# Substitutions in a nanobody against CutA

How can a binder grip a surface that offers mostly charges and backbone atoms, with only scattered hydrophobic patches? Polar groups must give up water to bind, so they need well-placed partners in return. That was the problem posed by this site on the divalent-cation tolerance protein CutA from Candidatus Saccharibacteria.

Target sequence: MVRSKYSMTMVSVGEESEAKNIAKALVEQKLAACVQLLPIQSTYIWQGNFECDAEILMLIKSRKDDFVAIERVVRSLHSYDVAEIISFDITAGSQLYLDWIDETCR

Starting nanobody (VHH): DVQLVESGGGLVQPGGSLRLSCAASGFTSEIYAMGWFRQAPGKEREFIGAIAVIDGETFYAVSVKGRFTISRDNSKNTLYLQMNSLRPEDTAVYYCAAKLAFITEYKGRSLYWGQGTLVTVSS

Predicted structure:
């Protein structure tokens, strides 16, 4: 059993400009090695109505131990009161890529 | 209700210094973080730096790190931005922002903005 030192954190944001600001902050603070932005559509119920919104999904590659710091940056810049911030262990990855995460993150 | 009022903007020469203030009032909930953004003409609003209210920890955009310092006066509920070694690229409208800590609804909004103060850096 291999214990992961790395994680991918997913964050949804409503606007591309907000996603870019968060991504830049995470990379500049060396909390994330890479942040990928994907356009998505989100379906949910809000105030009794079905909603389907265009959003941006952020895929944040980092050390697992930095989640609390990542969450602080995201929450500080995120406009949503309850932001989607969820993390997944990277259970396997190419060693050169994982080494790059270690070299890039603080 | 919730108000953030920036002051201290103006005209300054390259290499100069300027201190911005943001007076916060009307908050009925805990504040999680306060920070500064700026918007240069024709550009998107960009993050400059923030301070976590509970422990005073700060983080900054690379473009301003080492030149700008964020601080908060606990007794006066005032956020400051000390700007040193100013460059023409720092010319922008500077906005104060506050993030509330309460959790109410998915997709609810808890980030509030001031009206902005203009900083012009030119010779």
């Amino acid at each position: 059993m291999v214990r992961s030192k790395y994680s991918m954190t997913m964050v949804s944001v409503g606007e591309e400009s907000e996603a870019k600001n968060i991504a830049k902050a995470l990379v500049e603070q060396k909390l994330a090695a890479c942040v990928q932005l994907l356009p998505i559509q989100s379906t949910y119920i809000w105030q009794g109505n079905f909603e389907c919104d265009a959003e941006i999904l952020m895929l944040i590659k980092s050390r697992k131990d930095d989640f609390v710091a990542i969450e602080r940056v995201v929450r500080s810049l995120h406009s949503y009161d309850v932001a989607e911030i969820i993390s997944f262990d990277i259970t396997a990855g190419s060693q050169l890529y994982l080494d790059w995460i270690d070299e890039t993150c603080r | 209700d919730v108000q953030l009022v920036e002051s201290g903007g103006g005209l300054v020469q390259p290499g100069g210094s300027l201190r911005l203030s943001c007076a916060a009032s009307g908050f009925t909930s805990e504040i999680y973080a306060m920070g500064w953004f700026r918007q240069a003409p024709g550009k998107e609003r960009e993050f400059i730096g923030a301070i976590a209210v509970i422990d005073g920890e700060t983080f900054y955009a690379v473009s301003v790190k080492g030149r700008f310092t964020i601080s908060r006066d606990n007794s006066k509920n005032t956020l400051y931005l000390q700007m040193n070694s100013l460059r023409p690229e720092d010319t922008a409208v500077y906005y104060c922002a506050a993030k509330l800590a309460f959790i109410t609804e998915y997709k609810g909004r808890s980030l509030y903005w001031g009206q902005g103060t203009l900083v012009t850096v030119s010779s």

All structures and outcomes here were computed, not measured. Numbering is sequential along each chain and follows no antibody scheme.

In the starting model, the nanobody's framework, CDR1 and CDR2 lay against target helices, while CDR3 followed the target's H78 to V82 loop and reached the neighbouring strands. Each mutant was compared with the reference, meaning the best design up to that point.

## 1. A33S/F59H/K107F

The calculations gave reason to expect much weaker binding from A33S/F59H/K107F. In the reference, A33 and F59 rested against target S76, while K107 lay against target Y44 and Y80 and paired with target E55. The mutant could not be placed reliably. Losing the salt bridge may have mattered, but no substitution was isolated.

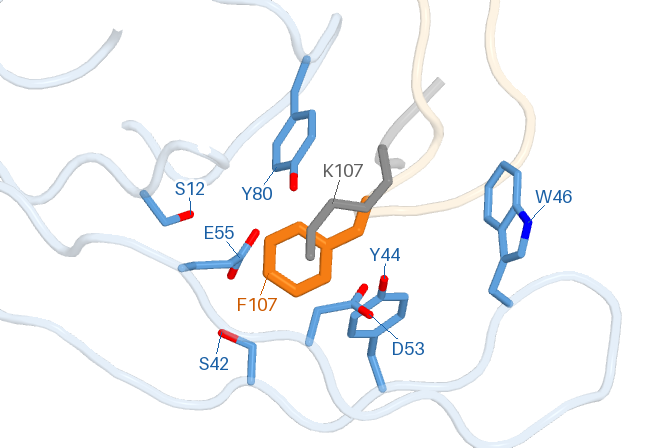
K107F near target Y44, E55 and Y80, with the old side chain gray, the new one orange and target residues blue. Dashes in these pictures mark polar contacts in a single prediction; some don't hold up in repeat predictions, and the text doesn't count them.

## 2. L111G

Applied to this binder, L111G was predicted to be highly detrimental to binding. The CDR3 leucine had leaned on target S79, and without it no convincing complex emerged. Its side chain may have both covered that surface and braced the base of CDR3.

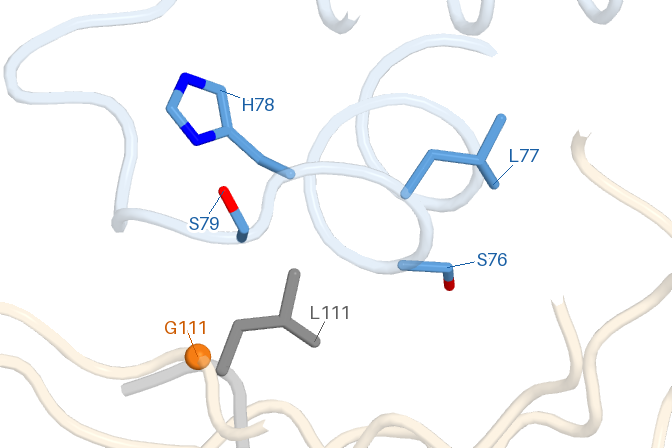
L111G beside target S76 to S79.

## 3. A101G/I103V/Y106L

As modelled, A101G/I103V/Y106L left the binder about as sticky as before. In CDR3, G101 and V103 gained backbone hydrogen bonds to target R75 and D81, respectively. L106 exchanged target Y44 for W46 and bonded to the backbone of target V82. These new contacts brought no net advantage, so the reference stayed.

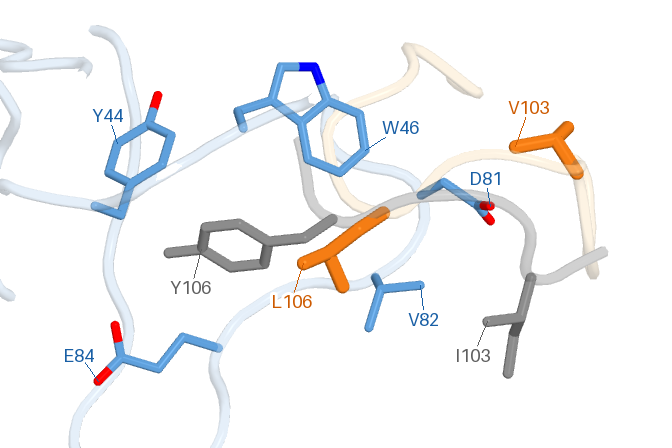
Y106L and I103V near target Y44, W46, D81 and V82.

## 4. I103V/Y106W/L111V

Much weaker binding was to be expected with I103V/Y106W/L111V. The original residues had touched target V82, Y44 and S79, but the mutant's placement was uncertain. Given the L111G result, shortening that leucine was a plausible but unproven cause.

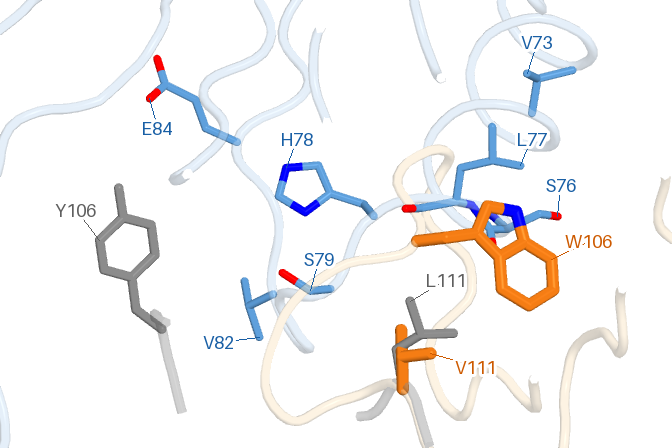
L111V and Y106W, laid onto the earlier design's pose, near target S79 and V82.

## 5. I103G

I103G was predicted to be highly beneficial for binding. This CDR3 position traded side-chain contact with target V82 for a backbone hydrogen bond to target D81, and binder A101 gained one to target R75. Mutant 3 had made similar bonds without benefit, so glycine's flexibility may have let the loop form them with less strain. This mutant became the reference.

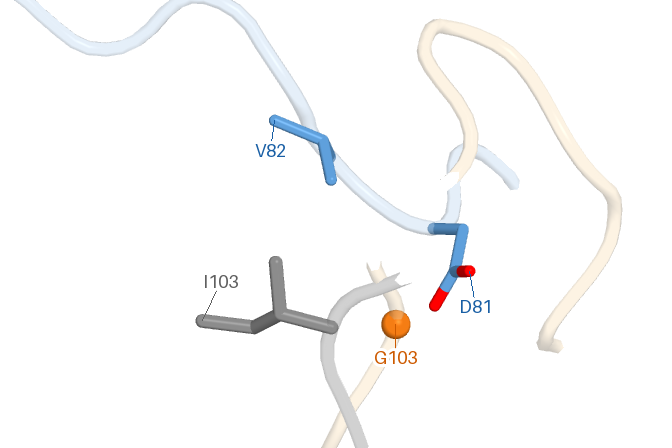
I103G beside target D81 and V82.

## 6. S110R

In the model, S110R rendered the binder far less sticky. Arginine kept this CDR3 position's backbone pairing with target S79 and added a salt bridge to target D81, but lost serine's hydrogen bond to the target Y80 backbone. The contacts did not readily explain so large a drop, although removing water from a charged group can cost more than a salt bridge repays.

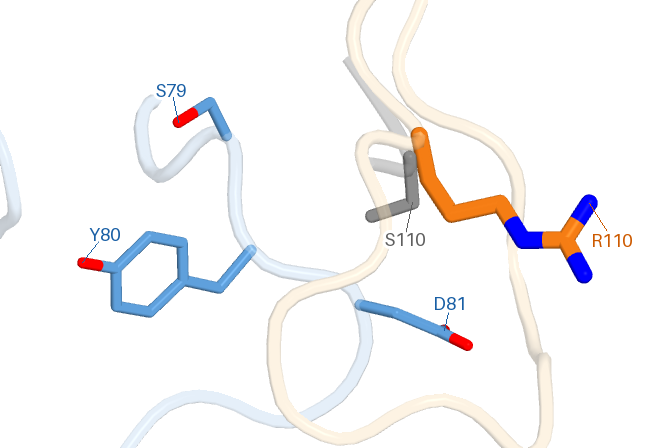
S110R beside target S79, Y80 and D81.

## 7. Y32R/K107P/L111G

There was reason to expect far weaker binding from Y32R/K107P/L111G. Y32 in CDR1 had touched target R75, K107 had paired with target D53 and E55, and L111 had met target H78 and S79. No dependable arrangement remained. L111G had already been damaging alone and may have sufficed here.

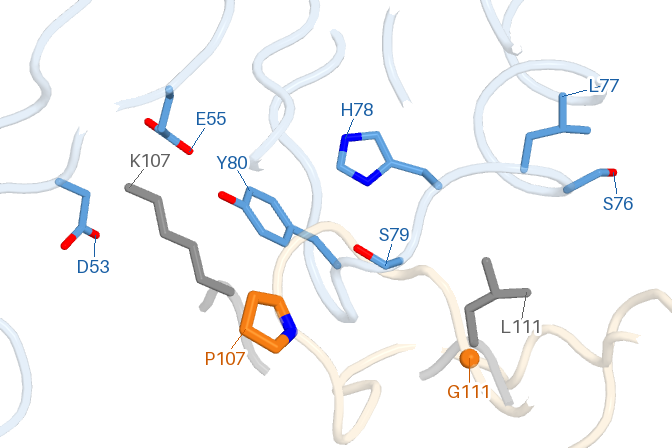
K107P and L111G, laid onto the earlier design's pose, near target D53, E55 and S79.

## 8. I54M/E57Y/L111I

I54M/E57Y/L111I was predicted to harm binding severely. In CDR2, Y57 replaced a salt bridge to target R72 with simple packing, and M54 lost a marginal contact with that arginine. I111 still reached target S79 but no longer H78. Either the lost charge pair or the altered branching at 111 could have contributed.

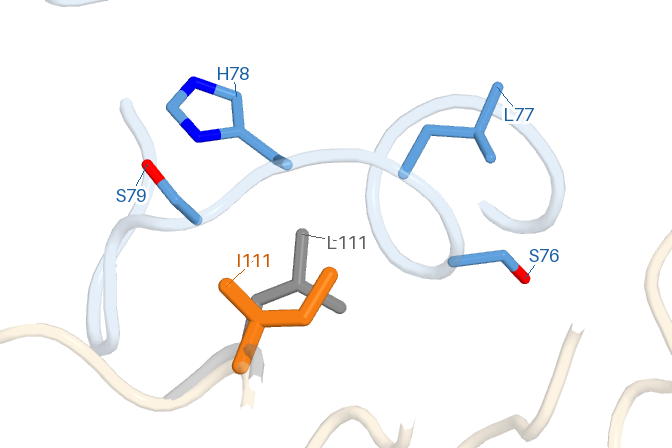
L111I beside target H78 and S79.

## 9. Y106F/K107Y/S110Q

Y106F/K107Y/S110Q made the modelled binder much less sticky. Y106 had lain against target Y44 and W46, K107 had paired with target D53 and E55, and S110 had bonded to the target loop. The mutant gave no trustworthy structure. As in mutant 1, losing the lysine's charge was one possible cause.

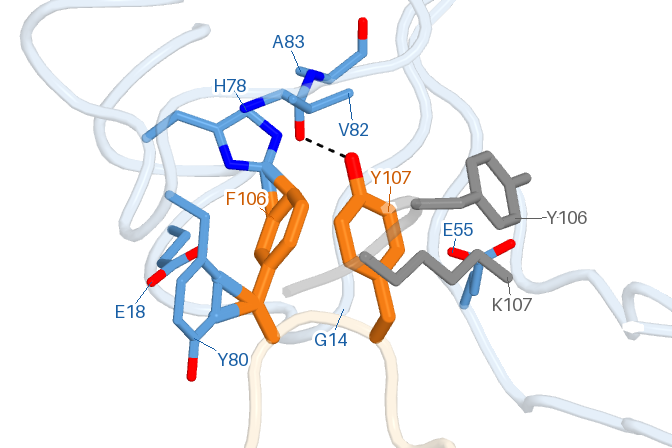
K107Y and Y106F near target E55, Y80 and V82.

## 10. S110P

S110P was expected to weaken binding greatly. Serine had bonded to the backbones of target S79 and Y80, whereas the mutant could not be positioned with confidence. Proline lacks an amide hydrogen and restricts the chain, which probably disrupted this pairing.

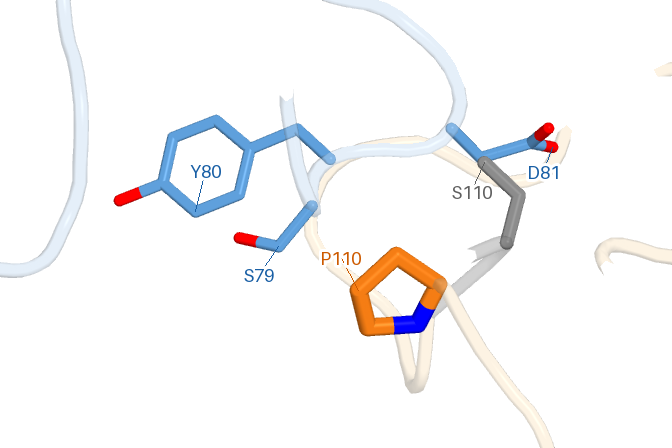
S110P beside target S79, Y80 and D81.

## 11. Y32W/Y106Q/G108D

For this binder, Y32W/Y106Q/G108D was predicted to be strongly detrimental. W32 still touched target R75, Q106 kept target W46 while trading Y44 for V82, and D108 retained the backbone bond with target D81. Binder A52 lost contact with target R72. These modest shifts explained little, though an aspartate near target D81 may have been repelled.

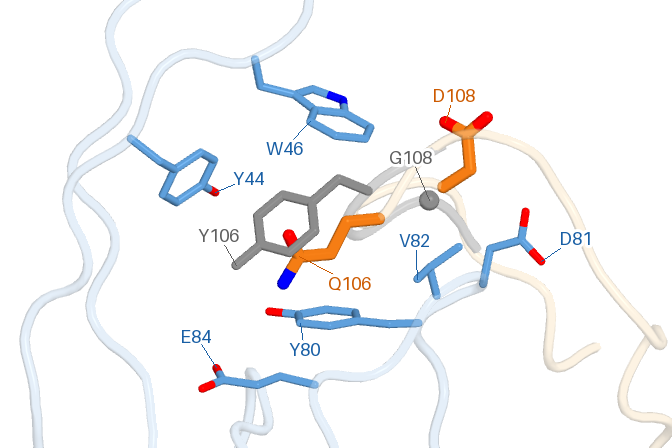
Y106Q and G108D near target W46, D81 and V82.

## 12. A52I/F102T/T104K

By prediction, A52I/F102T/T104K rendered the binder stickier. In CDR3, T102 hydrogen-bonded to target D81, which phenylalanine had only grazed, and K104 kept its backbone bond there. I52 in CDR2 stayed against target R72, while binder Y106 gained backbone pairing with target D81 and V82. A hydroxyl and a nearby positive charge could both suit an aspartate, but the credit could not be divided. All three substitutions entered the reference.

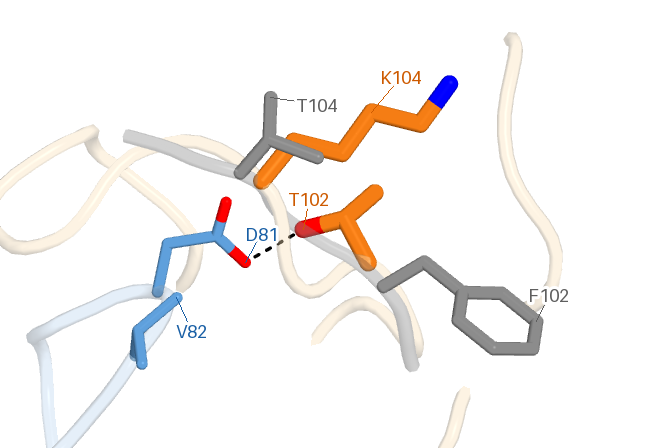
T104K and F102T beside target D81 and V82.

## 13. S110L

There was reason to expect neither stronger nor weaker binding from S110L. Leucine preserved the backbone pairing with target S79 and the contact with target D81, while giving up serine's other hydrogen bonds. The hydroxyl thus seemed dispensable, and arginine's earlier penalty more likely reflected its charge or length. The reference kept serine.

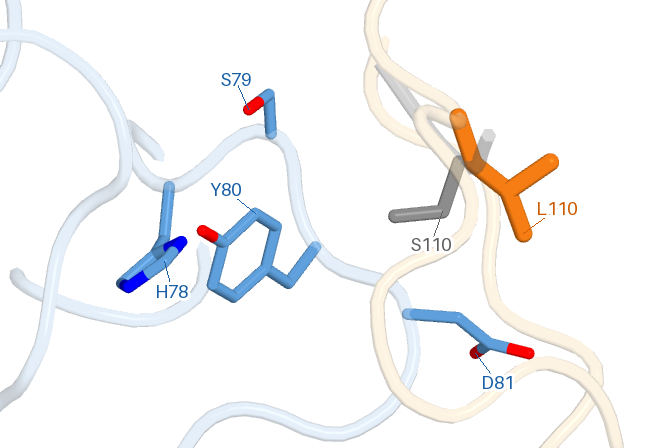
S110L beside target H78 to D81.

## 14. Y32L/F59W/Y106F

Y32L/F59W/Y106F was predicted to be detrimental to binding. L32 only brushed target R75, where tyrosine had covered R75 and S76. W59 in CDR2 added contact with target S76, but neighbouring Y60 lost its backbone bond to target Q29. F106 preserved the tyrosine's contacts, so the cost more plausibly arose along the target helices.

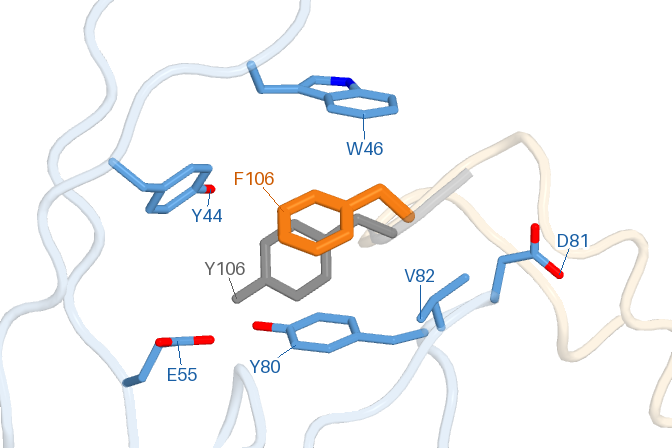
Y106F near target Y44, W46 and V82.

## 15. Y106P

Y106P left the binder's computed stickiness about the same. Proline gave up the ring's contacts with target Y44 and W46, but rested on target V82 and kept the backbone pairing with target D81 and V82. An aromatic ring therefore appeared optional here. The substitution was not carried forward.

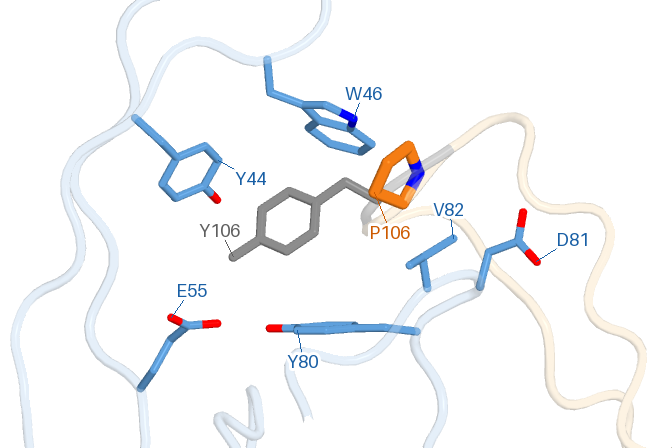
Y106P near target Y44, W46, D81 and V82.

## 16. K104E/E105V/R109P

Little change in binding was expected from K104E/E105V/R109P. Binder positions 104 and 105 still bonded to target D81 through their backbones, which may explain why altered charges were tolerated. Backbone pairing with target V82 shifted from Y106 to V105 and K107, and position 109 remained peripheral. The reference was unchanged.

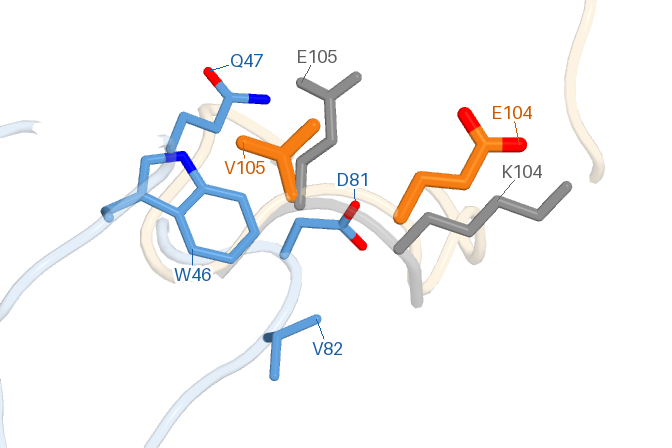
E105V and K104E near target W46, D81 and V82.

## 17. Y106W

Applied alone, Y106W was predicted to be neutral for binding. Tryptophan covered target Y44, W46 and V82, and a hydrogen bond to the V82 backbone replaced the earlier backbone pairing. The position again seemed permissive, hinting that mutant 4's trouble lay elsewhere. Tyrosine was retained.

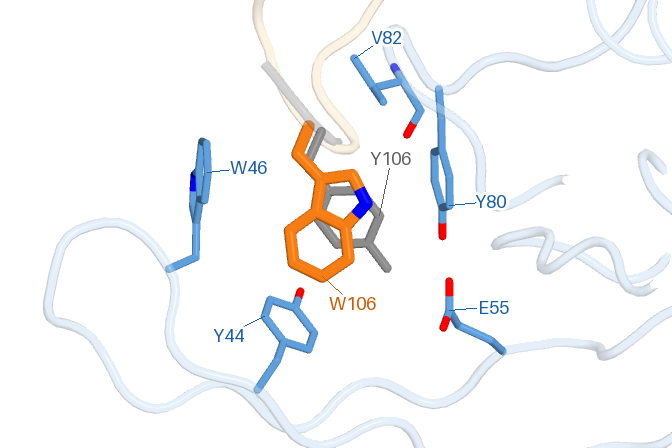
Y106W near target Y44, W46 and V82.

## 18. F59D/T102S/S110H

In the calculations, F59D/T102S/S110H made the binder far less sticky. F59 had sat against target Q29 and V73, while T102 and S110 had bonded to the target loop. No reliable complex was obtained. Placing a carboxylate against a valine may have been costly, but the other substitutions could not be excluded.

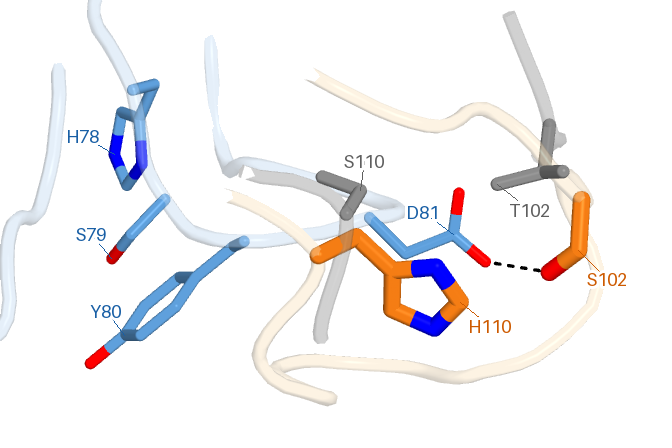
S110H and T102S beside target S79, Y80 and D81.

## 19. L111P

There was reason to expect much weaker binding with L111P. Proline only skimmed target H78 and S79, where leucine had sat against S79. Binder T102 also lost its bond to target D81, and binder Y32 and F47 lost some helix packing, suggesting that the leucine helped seat the wider interface.

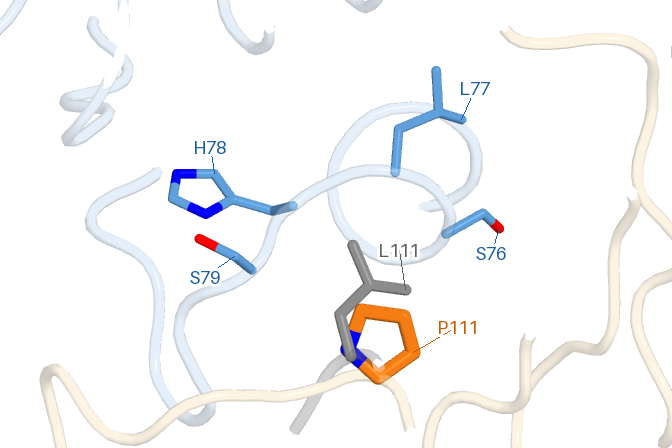
L111P beside target S76 to S79.

## The best design and what the target wants

Mutant 12 was the best overall. It carried A52I/F102T/G103 and K104 in place of the starting residues, that is, A52I/F102T/I103G/T104K, and ranked far above the start with a confidently predicted interface.

Final sequence: DVQLVESGGGLVQPGGSLRLSCAASGFTSEIYAMGWFRQAPGKEREFIGAIIVIDGETFYAVSVKGRFTISRDNSKNTLYLQMNSLRPEDTAVYYCAAKLATGKEYKGRSLYWGQGTLVTVSS

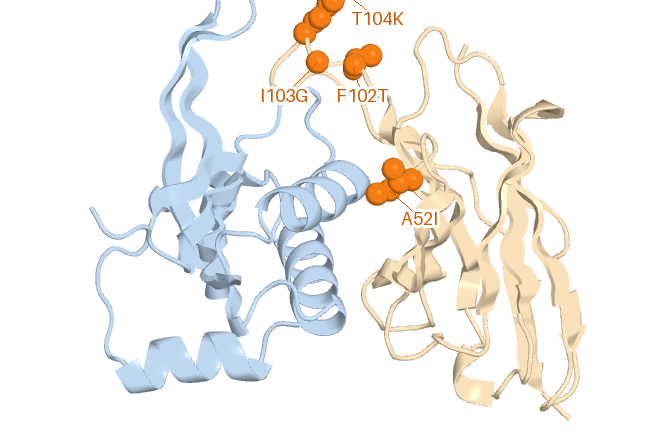
The final complex, with the target pale blue, the binder pale orange and side chains that differ from the start as orange spheres.

The predictions favored a CDR3 that followed the target's H78 to V82 loop and surrounded target D81 with hydrogen bonds, mostly from backbone. The clearest single-substitution evidence supported glycine at binder position 103 and leucine at 111. Position 110 accepted serine or leucine, and 106 accepted tyrosine, tryptophan or proline.

Evidence from combined substitutions was less certain. It favored threonine at binder position 102, lysine at 107 facing target D53 and E55, an acid at 57 facing target R72, and the aromatic Y32 and F59 against the target helices. The framework contacts went untested.

The predictions argued against replacing binder L111, putting proline or arginine at 110 and, more tentatively, removing the charges at 57 and 107 or adding an acid at 108.